# Mutating an antibody against NAD kinase

The target was NAD kinase (nadK) from Syntrophomonas wolfei subsp. wolfei.

Target sequence: MKIILVNNRFKENTEKKAQEIAGQLSALNVEVIIDNGLDEPYAGTVDFIMVLGGDGTMLRAARRYGQRAIPVLGVNMGTVGFLSNIEINELAEYLPLILREEYSLEARMMLEVAVFQQQSLLTRVFCLNELLLRSNSPRMLSFALEISGQKLEPYRGDGLIVSTTTGSTAYSLSAGGPIADPQLDAFIVTPVASHIINKRPLVVSPEREISLHLLEEREAIIGIDGQIKMDFGAENRVLIKRAPHPLLMVNLKAKPFFTSIDRSLQRQ

Starting antibody Fv, numbered sequentially along each chain: VH: QVQLVQSGAEVKKPGSSVKVSCKASGGTFSSYAIHWVRQAPGQGLEWMGVIIPILGTADYNQRFKGRVTITADESTSTAYMELSSLRSEDTAVYYCARGHTYKTSSGYFDYWGQGTLVTVSS VL: DIVMTQTPLSLSVTPGQPASISCRSSQSLLHSSGFNYLHWYLQKPGQSPQLLIYLGSNRASGVPDRFSGSGSGTDFTLKISRVEAEDVGVYYCMQALYTPLTFGQGTKLEIK

Predicted complex (target, then binder):
């Protein structure tokens, strides 16, 4: 069995713990690849991904490996977020089940984000939480939103968030979007500081295509999961679709979403 | 309790098609591969193919030359197997079985449906 | 396609006596994970198949310890240490390493 062990090298205690777990797995004849974010994603075949850390580390793992149909387990090492399934001190208890592949999976929709310059594809990325379009200057943006070819009234404000249901508890929530059940597939489109009356958050079918472009020359940024940033100008367009594959999250321990919302949000 | 309940026996004429259903209960439907296995009277077991609902993908035994189509409806936790251009040698009991994992291979079948007899005769 | 060969095809056993069934694969079923992707099923008269042994040697839930699986690579054996009347049926081995998945011909076990 070959496992990728994902950690964040710059978070306290995660590097030492990753080495300890790698040693334990190696003693069980498990081949371990450590991904601490510094190297290119491991390209070889693997059976399982174990994420040591919080939601941010899971977001990076999802972007790197989410389209490869590999089971991903979130292991909490501190503050409980929305994306961990077990605690680090429970890992030894659940390890036999992991090795025998005796667990269930939960699908989480991802976004496919394609950025164009005119007609040429510049980049394609995947994300678990959201795409953010925002101003990179004190001036507001004026931008167009299209949903499956249907042009909405122009937007004017600081930007726009296109989120998955998983991302509904992240930036989308802070910008006034609803909390969504992560078992649903949907886009949540949330304006950021809109100056246009009646621009409300939209919940959109995952079968739709969402397109964004600027209506005036302005300096803007596309943000991906709050972790990747790309310059975005009047010559650019972004197309957003449901990604071909969901993130396959491992479920070893029941984590009721609704009873955990208040606890997770109160940590702010 | 995981249970797989199949549709009832069918009698078909050569050249027609049959669609057998397999409804799963008592577990997470999408997390597991659903396989189809048939058994002709007095004969052994023959694997026909598999659906992986969480990925929306299917794989088939090439022996059936595209006559078999396997689908799933996650909203009803039901898998389907359709066999077209029926021949008399297709007379068999058709089973659905749940793989212990979502993978096409490496899995063992931990739960089986009750079987569906399909009889092909003139 | 991987050919799975079972011997014997038929077995008649006095209750309380041991039984042994061989399964041979045309290719190695030992995966780089260290697991052999070879499983055993029992089909009792008038019933669906049921899982008996998985990954060469692991008993499925509820399977009595008189059943054991052994072997690796291309050669596998199912043993019943003391046959009981309820053990009547057809035993199948299955390989799950390569598609299409393939079964042995079956071994019919009867009581004398």
């Amino acid at each position: 069995m070959k496992i990728i062990l994902v950690n964040n090298r710059f978070k306290e205690n995660t590097e030492k713990k990753a080495q300890e777990i790698a040693g334990q797995l190696s003693a069980l004849n498990v081949e371990v690849i450590i991904d601490n974010g510094l190297d290119e994603p491991y390209a070889g075949t693997v059976d399982f991904i174990m994420v040591l850390g919080g939601d941010g580390t899971m977001l990076r793992a999802a972007r790197r490996y989410g389209q490869r149909a590999i089971p991903v387990l979130g292991v909490n090492m501190g503050t409980v977020g929305f994306l961990s399934n077990i605690e680090i001190n429970e890992l030894a208890e659940y390890l036999p089940l992991i090795l025998r592949e005796e667990y269930s999976l939960e699908a989480r929709m991802m976004l496919e984000v394609a950025v164009f310059q005119q007609q040429s594809l510049l980049t394609r990325v995947f994300c678990l939480n959201e795409l953010l379009l925002r101003s990179n200057s004190p001036r507001m943006l004026s931008f167009a939103l299209e949903i499956s070819g249907q042009k909405l009234e122009p937007y004017r404000g600081d930007g726009l968030i296109v989120s998955t249901t998983t991302g509904s508890t992240a930036y989308s929530l802070s910008a006034g979007g609803p909390i969504a059940d992560p078992q649903l597939d949907a886009f949540i489109v949330t304006p950021v500081a809109s100056h246009i009356i009646n621009k409300r958050p939209l919940v959109v079918s995952p079968e739709r295509e969402i397109s964004l472009h600027l209506l005036e020359e302005r300096e803007a940024i596309i943000g991906i999961d709050g972790q990747i940033k790309m310059d975005f100008g009047a010559e650019n367009r972004v197309l957003i679709k449901r990604a071909p594959h969901p993130l396959l999250m491992v479920n070893l321990k029941a984590k009721p979403f609704f009873t955990s919302i208040d606890r997770s949000l109160q940590r702010q | 309790q995981v249970q797989l309940v199949q549709s009832g026996a069918e009698v078909k004429k050569p050249g027609s098609s049959v669609k057998v259903s397999c409804k799963a209960s008592g577990g997470t439907f999408s997390s597991y591969a659903i396989h189809w296995v048939r058994q002709a009277p007095g004969q052994g077991l023959e694997w026909m193919g598999v659906i992986i609902p969480i990925l929306g993908t299917a794989d088939y035994n090439q022996r059936f030359k595209g006559r078999v189509t396997i689908t799933a409806d996650e909203s009803t936790s039901t898998a389907y197997m359709e066999l077209s251009s029926l021949r008399s040698e297709d007379t068999a009991v058709y089973y659905c079985a749940r793989g212990h994992t979502y993978k096409t291979s490496s899995g063992y079948f931990d739960y089986w449906g009750q079987g569906t007899l399909v009889t092909v005769s003139s | 396609d991987i050919v799975m060969t079972q011997t014997p095809l038929s077995l008649s056993v006095t209750p309380g006596q041991p039984a042994s069934i061989s399964c041979r694969s045309s290719q190695s079923l030992l995966h780089s994970s260290g697991f052999n992707y070879l499983h055993w099923y029992l089909q009792k008269p008038g019933q669906s198949p049921q899982l008996l042994i998985y990954l060469g040697s692991n008993r499925a839930s509820g399977v009595p310890d008189r059943f054991s699986g052994s072997g690796s690579g291309t050669d596998f054996t199912l043993k019943i240490s003391r046959v009981e009347a309820e053990d009547v049926g057809v035993y199948y081995c299955m390989q799950a390493l390569y598609t299409p998945l393939t079964f042995g011909q079956g071994t019919k076990l009867e009581i004398k």

Every structure and binding outcome described here came from computational prediction, and none was measured.

## CDR-H3, CDR-L3 and CDR-H1

The first candidate, VH p.Tyr102Phe + VL p.Tyr98Gln, left predicted binding as poor as before. It removed a hydroxyl from an aromatic ring in CDR-H3 and exchanged a ring in CDR-L3 for a polar amide. Neither the starting antibody nor this variant could be placed reliably on the target, so there were no trustworthy contacts to compare. The starting antibody remained the parent sequence, the design on which the next mutations were made.

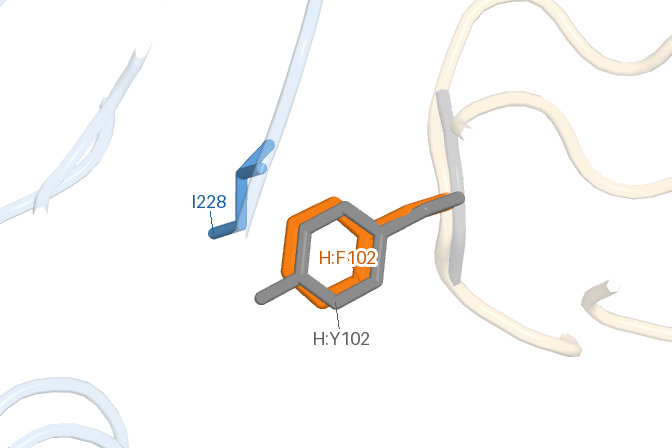
VH p.Tyr102Phe near target Ile228, with the parent overlaid on the candidate's pose and the old side chain in gray, the new one in orange and the target in blue. These views use one predicted model apiece and draw its polar contacts as dashes; the text goes by what most predictions agree on, which may be fewer bonds.

VL p.Tyr98Arg, tried alone, made no difference to predicted affinity. A long, positively charged side chain can form salt bridges that tyrosine cannot, but the antibody still had no convincing binding position. The mutation was dropped.

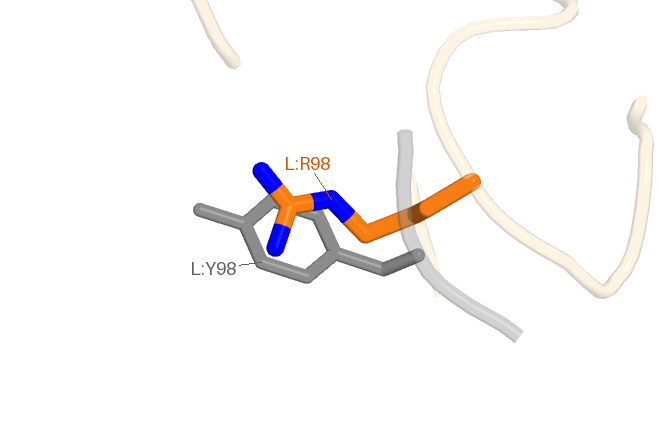
VL p.Tyr98Arg, with no target residue close enough to be drawn.

Next came VH p.Tyr108Pro, which was computed to be neutral. Proline restricts the backbone and can stiffen a loop such as CDR-H3, at the cost of the tyrosine's ring and hydroxyl. Any such stiffening did not produce a well-defined complex, and the parent sequence stayed as it was.

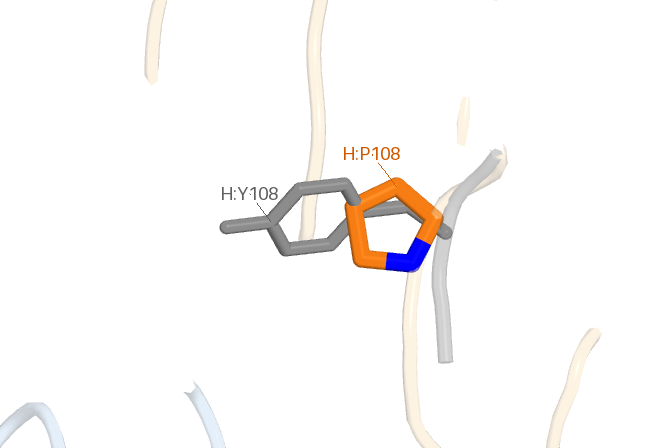
VH p.Tyr108Pro, with the parent overlaid on the candidate's pose and no target residue within drawing range.

The candidate carrying VH p.Thr28Tyr + VL p.Tyr98Gln was expected to be just as poor a binder as its parent. It offered a larger aromatic surface in CDR-H1 alongside the glutamine in CDR-L3. Its placement was too uncertain to assign a partner to either residue, and it was set aside.

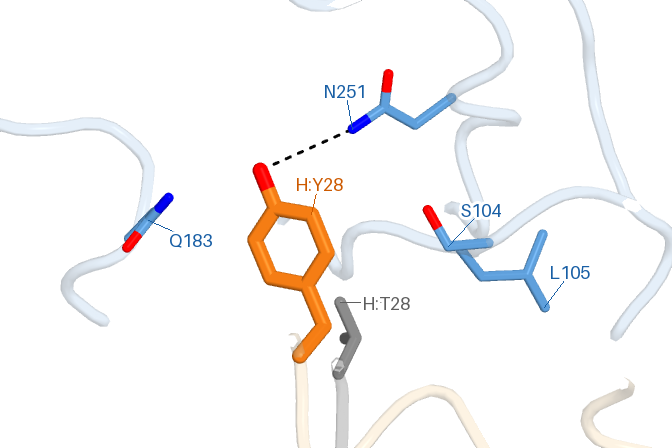
VH p.Thr28Tyr with target Ser104, Leu105, Gln183 and Asn251.

With VH p.Ser106Thr + VL p.Tyr98Gln, predicted affinity again stood still. Threonine kept the serine's hydroxyl and added a methyl group, a modest change to CDR-H3. No dependable interface emerged, so the starting antibody continued as the parent sequence.

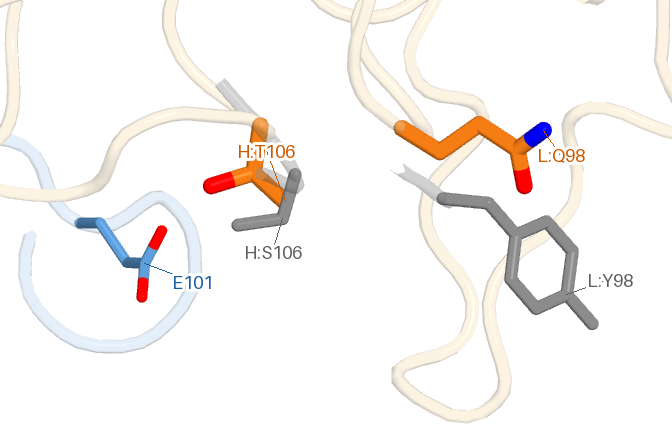
VH p.Ser106Thr + VL p.Tyr98Gln with target Glu101.

## CDR-L2

VL p.Leu55Arg + VL p.Tyr98Gln was predicted to improve binding. Where the parent had lacked a credible position, this antibody settled onto a defined site. VL Arg55, in CDR-L2, lay against target Arg100 and formed a hydrogen bond to its backbone. Two arginines may seem an unlikely pair, but their long side chains can pack together, and a backbone carbonyl can accept a hydrogen bond whatever the charge of its side chain.

VL Gln98 made no consistent contact and had already appeared in unhelpful combinations. That pointed toward the arginine, although no candidate tested it alone. Both mutations entered the parent sequence.

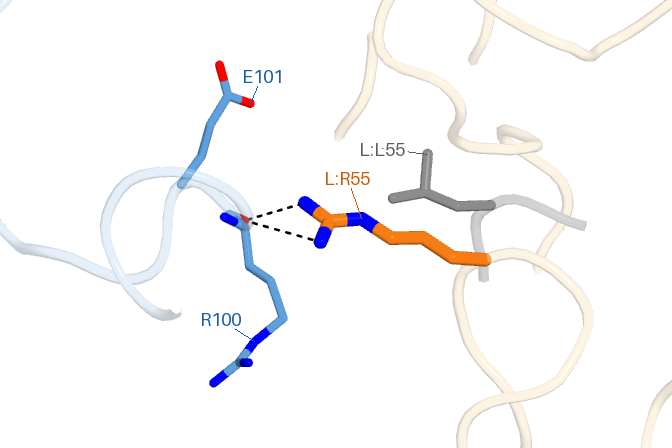
VL p.Leu55Arg with target Arg100 and Glu101.

## CDR-H1, CDR-H3 and the neighboring loops

The combination VH p.Ser31Val + VH p.Tyr102Gly + VH p.Lys103Tyr + VL p.Ser32His was computed to be unfavorable. In the parent, VH Ser31 rested against target Ser104 and Leu105 and hydrogen-bonded to the Leu105 backbone. VH Tyr102 covered target Pro71 and Leu105, VH Lys103 formed a salt bridge with target Glu101, and VL Ser32 only grazed target Met1.

After the mutations, the antibody no longer had a reliable position. Removing a ring from a hydrophobic patch and a positive charge from beside a glutamate were both plausible causes, but the four changes could not be separated. None was kept.

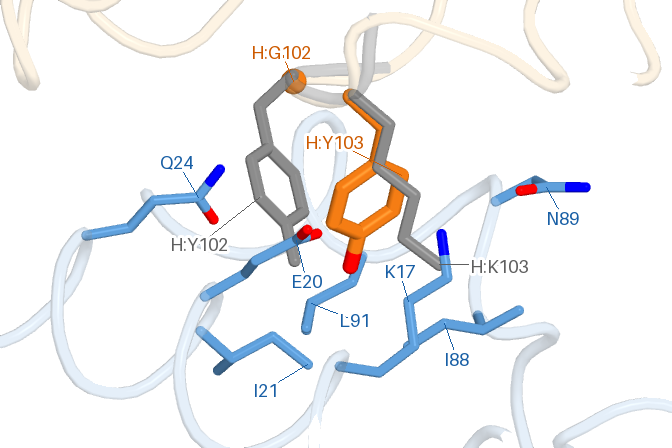
VH p.Lys103Tyr + VH p.Tyr102Gly, with the parent overlaid on the candidate's pose, near target residues including Lys17, Glu20, Ile21 and Ile88.

For VH p.Ser31His + VH p.Tyr102Trp + VH p.Ser106His + VL p.Ser33Ile + VL p.Arg55Leu, predicted affinity increased. VH His31 preserved the serine's contacts and added a hydrogen bond to target Ser104. The broader ring of VH Trp102 still covered target Pro71 and Leu105 and also reached Tyr103. At VH 106, a serine that had only brushed target Glu101 gave way to a histidine that hydrogen-bonded to it. Similarly, VL Ile33 turned a glancing contact with target Met1 into packing between hydrophobic residues.

Back at leucine, VL 55 lost its hydrogen bond but stayed against target Arg100, so arginine was not essential in this setting. Elsewhere, VH His100 gained packing against target Glu102, VH Tyr108 hydrogen-bonded to the same glutamate, and VL Ser32 gained a backbone hydrogen bond with target Asn29. VH Leu55 lost its contact with target Ala69. Larger side chains seemed to close gaps at several points, though no single mutation could take the credit. All five were carried forward.

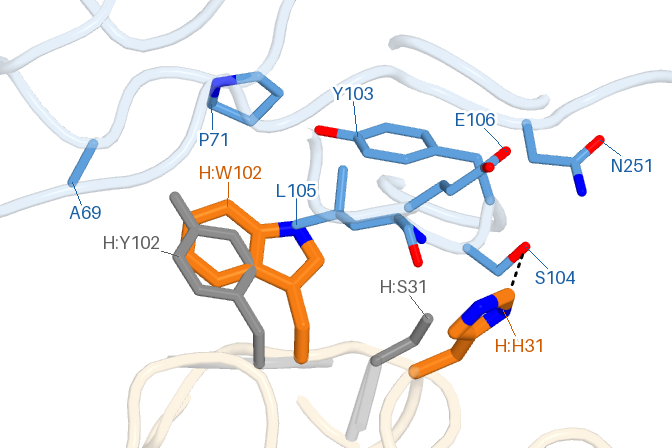
VH p.Tyr102Trp + VH p.Ser31His with target residues including Pro71, Tyr103, Ser104 and Leu105.

The next candidate, VH p.His31Ser + VH p.Thr57Tyr, was expected to be a stronger binder. The restored VH Ser31 sat against target Ser104 and Leu105 without the histidine's hydrogen bonds, while its neighbor VH Tyr32 gained packing against Ser104. VH 57, in CDR-H2, had no lasting contact as either threonine or tyrosine.

A smaller residue at VH 31 may have let the adjacent ring approach the target. The contacts did not clearly explain the gain, however, or show which mutation produced it. This candidate became the parent sequence.

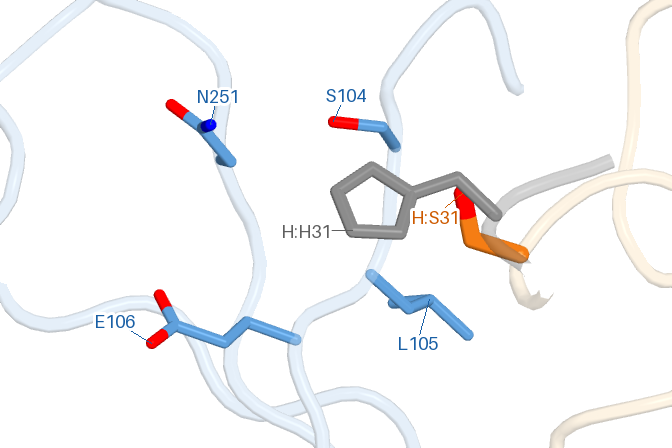
VH p.His31Ser with target Ser104, Leu105, Glu106 and Asn251.

VH p.His100Tyr was predicted to impair binding severely. The histidine, in CDR-H3, had hydrogen-bonded to the backbone of target Arg100 and leaned against Glu102. With tyrosine in its place, the complex could no longer be modelled with confidence.

Because this was a single mutation, the effect could be traced to one position. Tyrosine is longer than histidine and carries its polar group at the far end of the ring, so it probably could not make the same bond in the same space. VH His100 was retained.

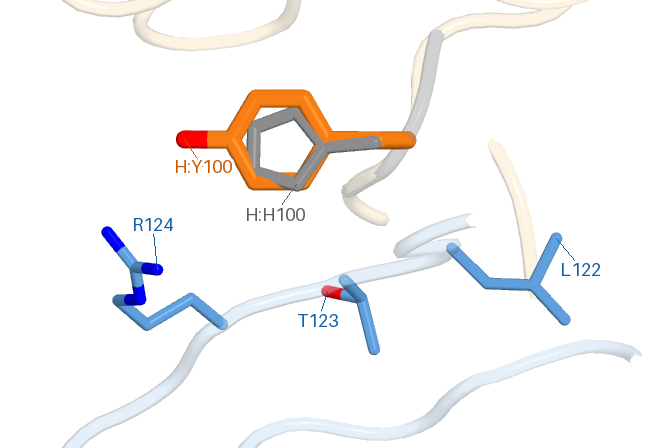
VH p.His100Tyr, with the parent overlaid on the candidate's pose, near target Leu122, Thr123 and Arg124.

## CDR-H2 and CDR-H1

VH p.Leu55Met + VH p.Tyr57Thr was predicted to be harmless, with no clear benefit. Methionine lay against target Leu248 as leucine had, which suggested that either hydrophobic side chain suited this spot. VH 57 again had no steady partner. VH Trp102 picked up a hydrogen bond and packing with target Tyr103, contacts missing from the current parent's model, yet these brought no overall advantage. The parent sequence was unchanged.

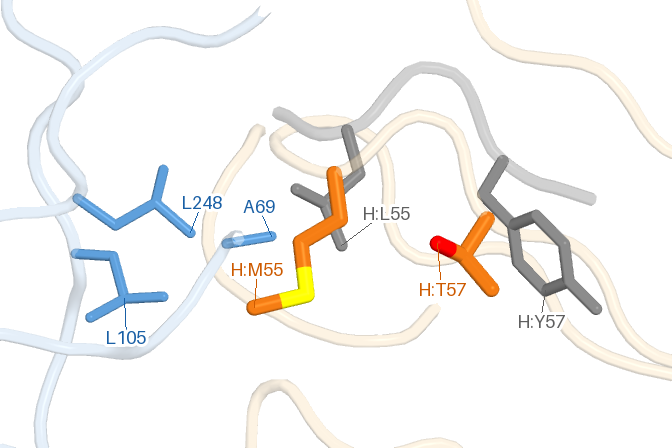
VH p.Leu55Met + VH p.Tyr57Thr with target Ala69, Leu105 and Leu248.

When VH p.Ser31Asn + VH p.Tyr57Thr was tried, predicted affinity decreased. VH Asn31 kept the packing against target Ser104 and Leu105 and added a hydrogen bond to the Leu105 backbone, but VH Tyr32 lost its contact with Ser104. Neither residue at VH 57 engaged the target consistently.

The pattern resembled that of histidine at VH 31, where extra hydrogen bonding also came without the neighboring tyrosine's packing. Serine therefore looked like the better fit, although VH 57 changed in both comparisons. The candidate was discarded.

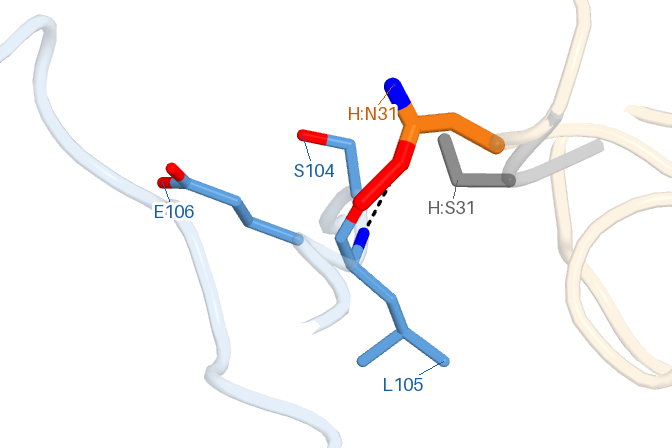
VH p.Ser31Asn with target Ser104, Leu105 and Glu106.

## CDR-L1 and the heavy-chain loops

The pair VH p.Thr101Lys + VL p.Phe35Leu was computed to be highly unfavorable. VH Thr101 had made only slight contact with target Glu101, whereas VL Phe35, in CDR-L1, had pressed against target Leu99 and Arg100. The mutant had no well-defined place on the target.

A lysine near a glutamate might look attractive, but it needs room and a suitable direction to form a salt bridge. Leucine, meanwhile, is hydrophobic but lacks phenylalanine's broad, flat face. Either change or both could have disrupted the interface, and neither was kept.

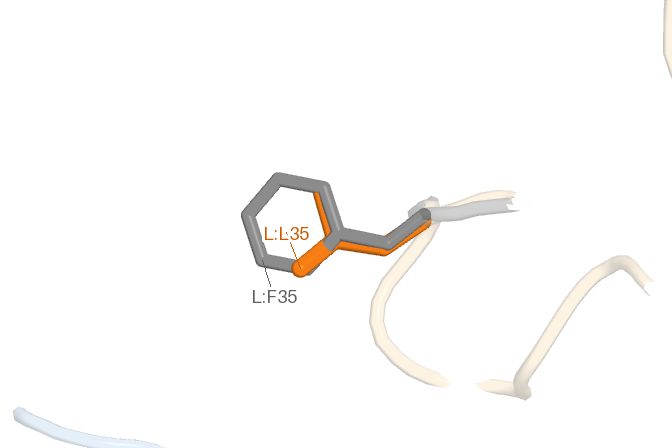
VL p.Phe35Leu, with the parent overlaid on the candidate's pose and no target residue near enough to be drawn.

VH p.Gly27Asp + VH p.Tyr57Thr was predicted to be helpful. Neither position held a steady contact before or after, so direct interactions did not explain the result. Aspartate adds a negative charge and allows less backbone freedom than glycine, which might have influenced the shape of CDR-H1, but that remained a guess. Both mutations were kept.

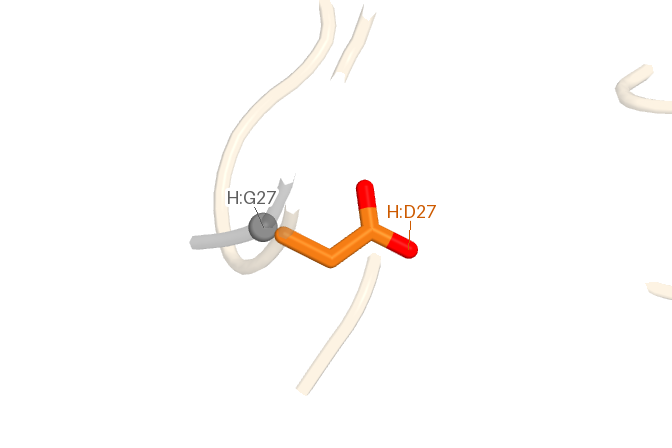
VH p.Gly27Asp, with no target residue within drawing range.

## The whole interface

That last candidate was the best overall and was expected to be a much stronger binder than the starting antibody, although its modelled interface was only moderately certain. After the reversions, it differed from the start by VH p.Gly27Asp + VH p.Tyr102Trp + VH p.Ser106His + VL p.Ser33Ile + VL p.Tyr98Gln.

Final sequence: VH: QVQLVQSGAEVKKPGSSVKVSCKASGDTFSSYAIHWVRQAPGQGLEWMGVIIPILGTADYNQRFKGRVTITADESTSTAYMELSSLRSEDTAVYYCARGHTWKTSHGYFDYWGQGTLVTVSS VL: DIVMTQTPLSLSVTPGQPASISCRSSQSLLHSIGFNYLHWYLQKPGQSPQLLIYLGSNRASGVPDRFSGSGSGTDFTLKISRVEAEDVGVYYCMQALQTPLTFGQGTKLEIK

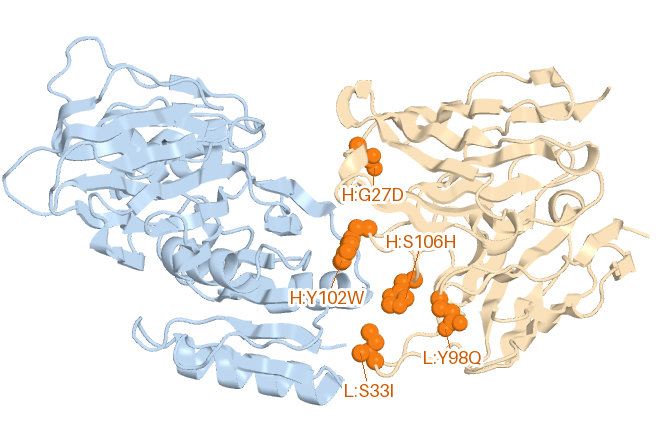
The final complex, with the target in pale blue, the antibody in pale orange and the side chains that differ from the start as orange spheres.

The predictions favored a binder that met the target's charged stretch, Arg100 to Glu102, with polar side chains from CDR-H3. VH His100 hydrogen-bonded to the target's Arg100 backbone, VH His106 to its Glu101 and VH Tyr108 to its Glu102. The positive charge of VH Lys103 paired with target Asp47 and Glu101.

Around that center, the models favored aromatic and aliphatic packing. VH Trp102 covered target Pro71 and Leu105, VH Ile54 met target Leu105, Ala107 and Leu248, and either leucine or methionine served at VH 55. A small serine appeared to suit VH 31, beside target Ser104 and Leu105. VL Phe35 lay against target Leu99 and Arg100, VL Leu55 also met that arginine, and VL His31 and Ile33 contacted target Met1, with VL Ser32 adding a backbone hydrogen bond to target Asn29.

The predictions argued most directly against tyrosine at VH 100. They also disfavored combinations that removed the ring at VH 102 and the charge at VH 103, or that put lysine at VH 101 while removing the ring at VL 35. Added hydrogen bonds alone were a poor guide to predicted affinity, and were best weighed together with the packing of the neighboring residues.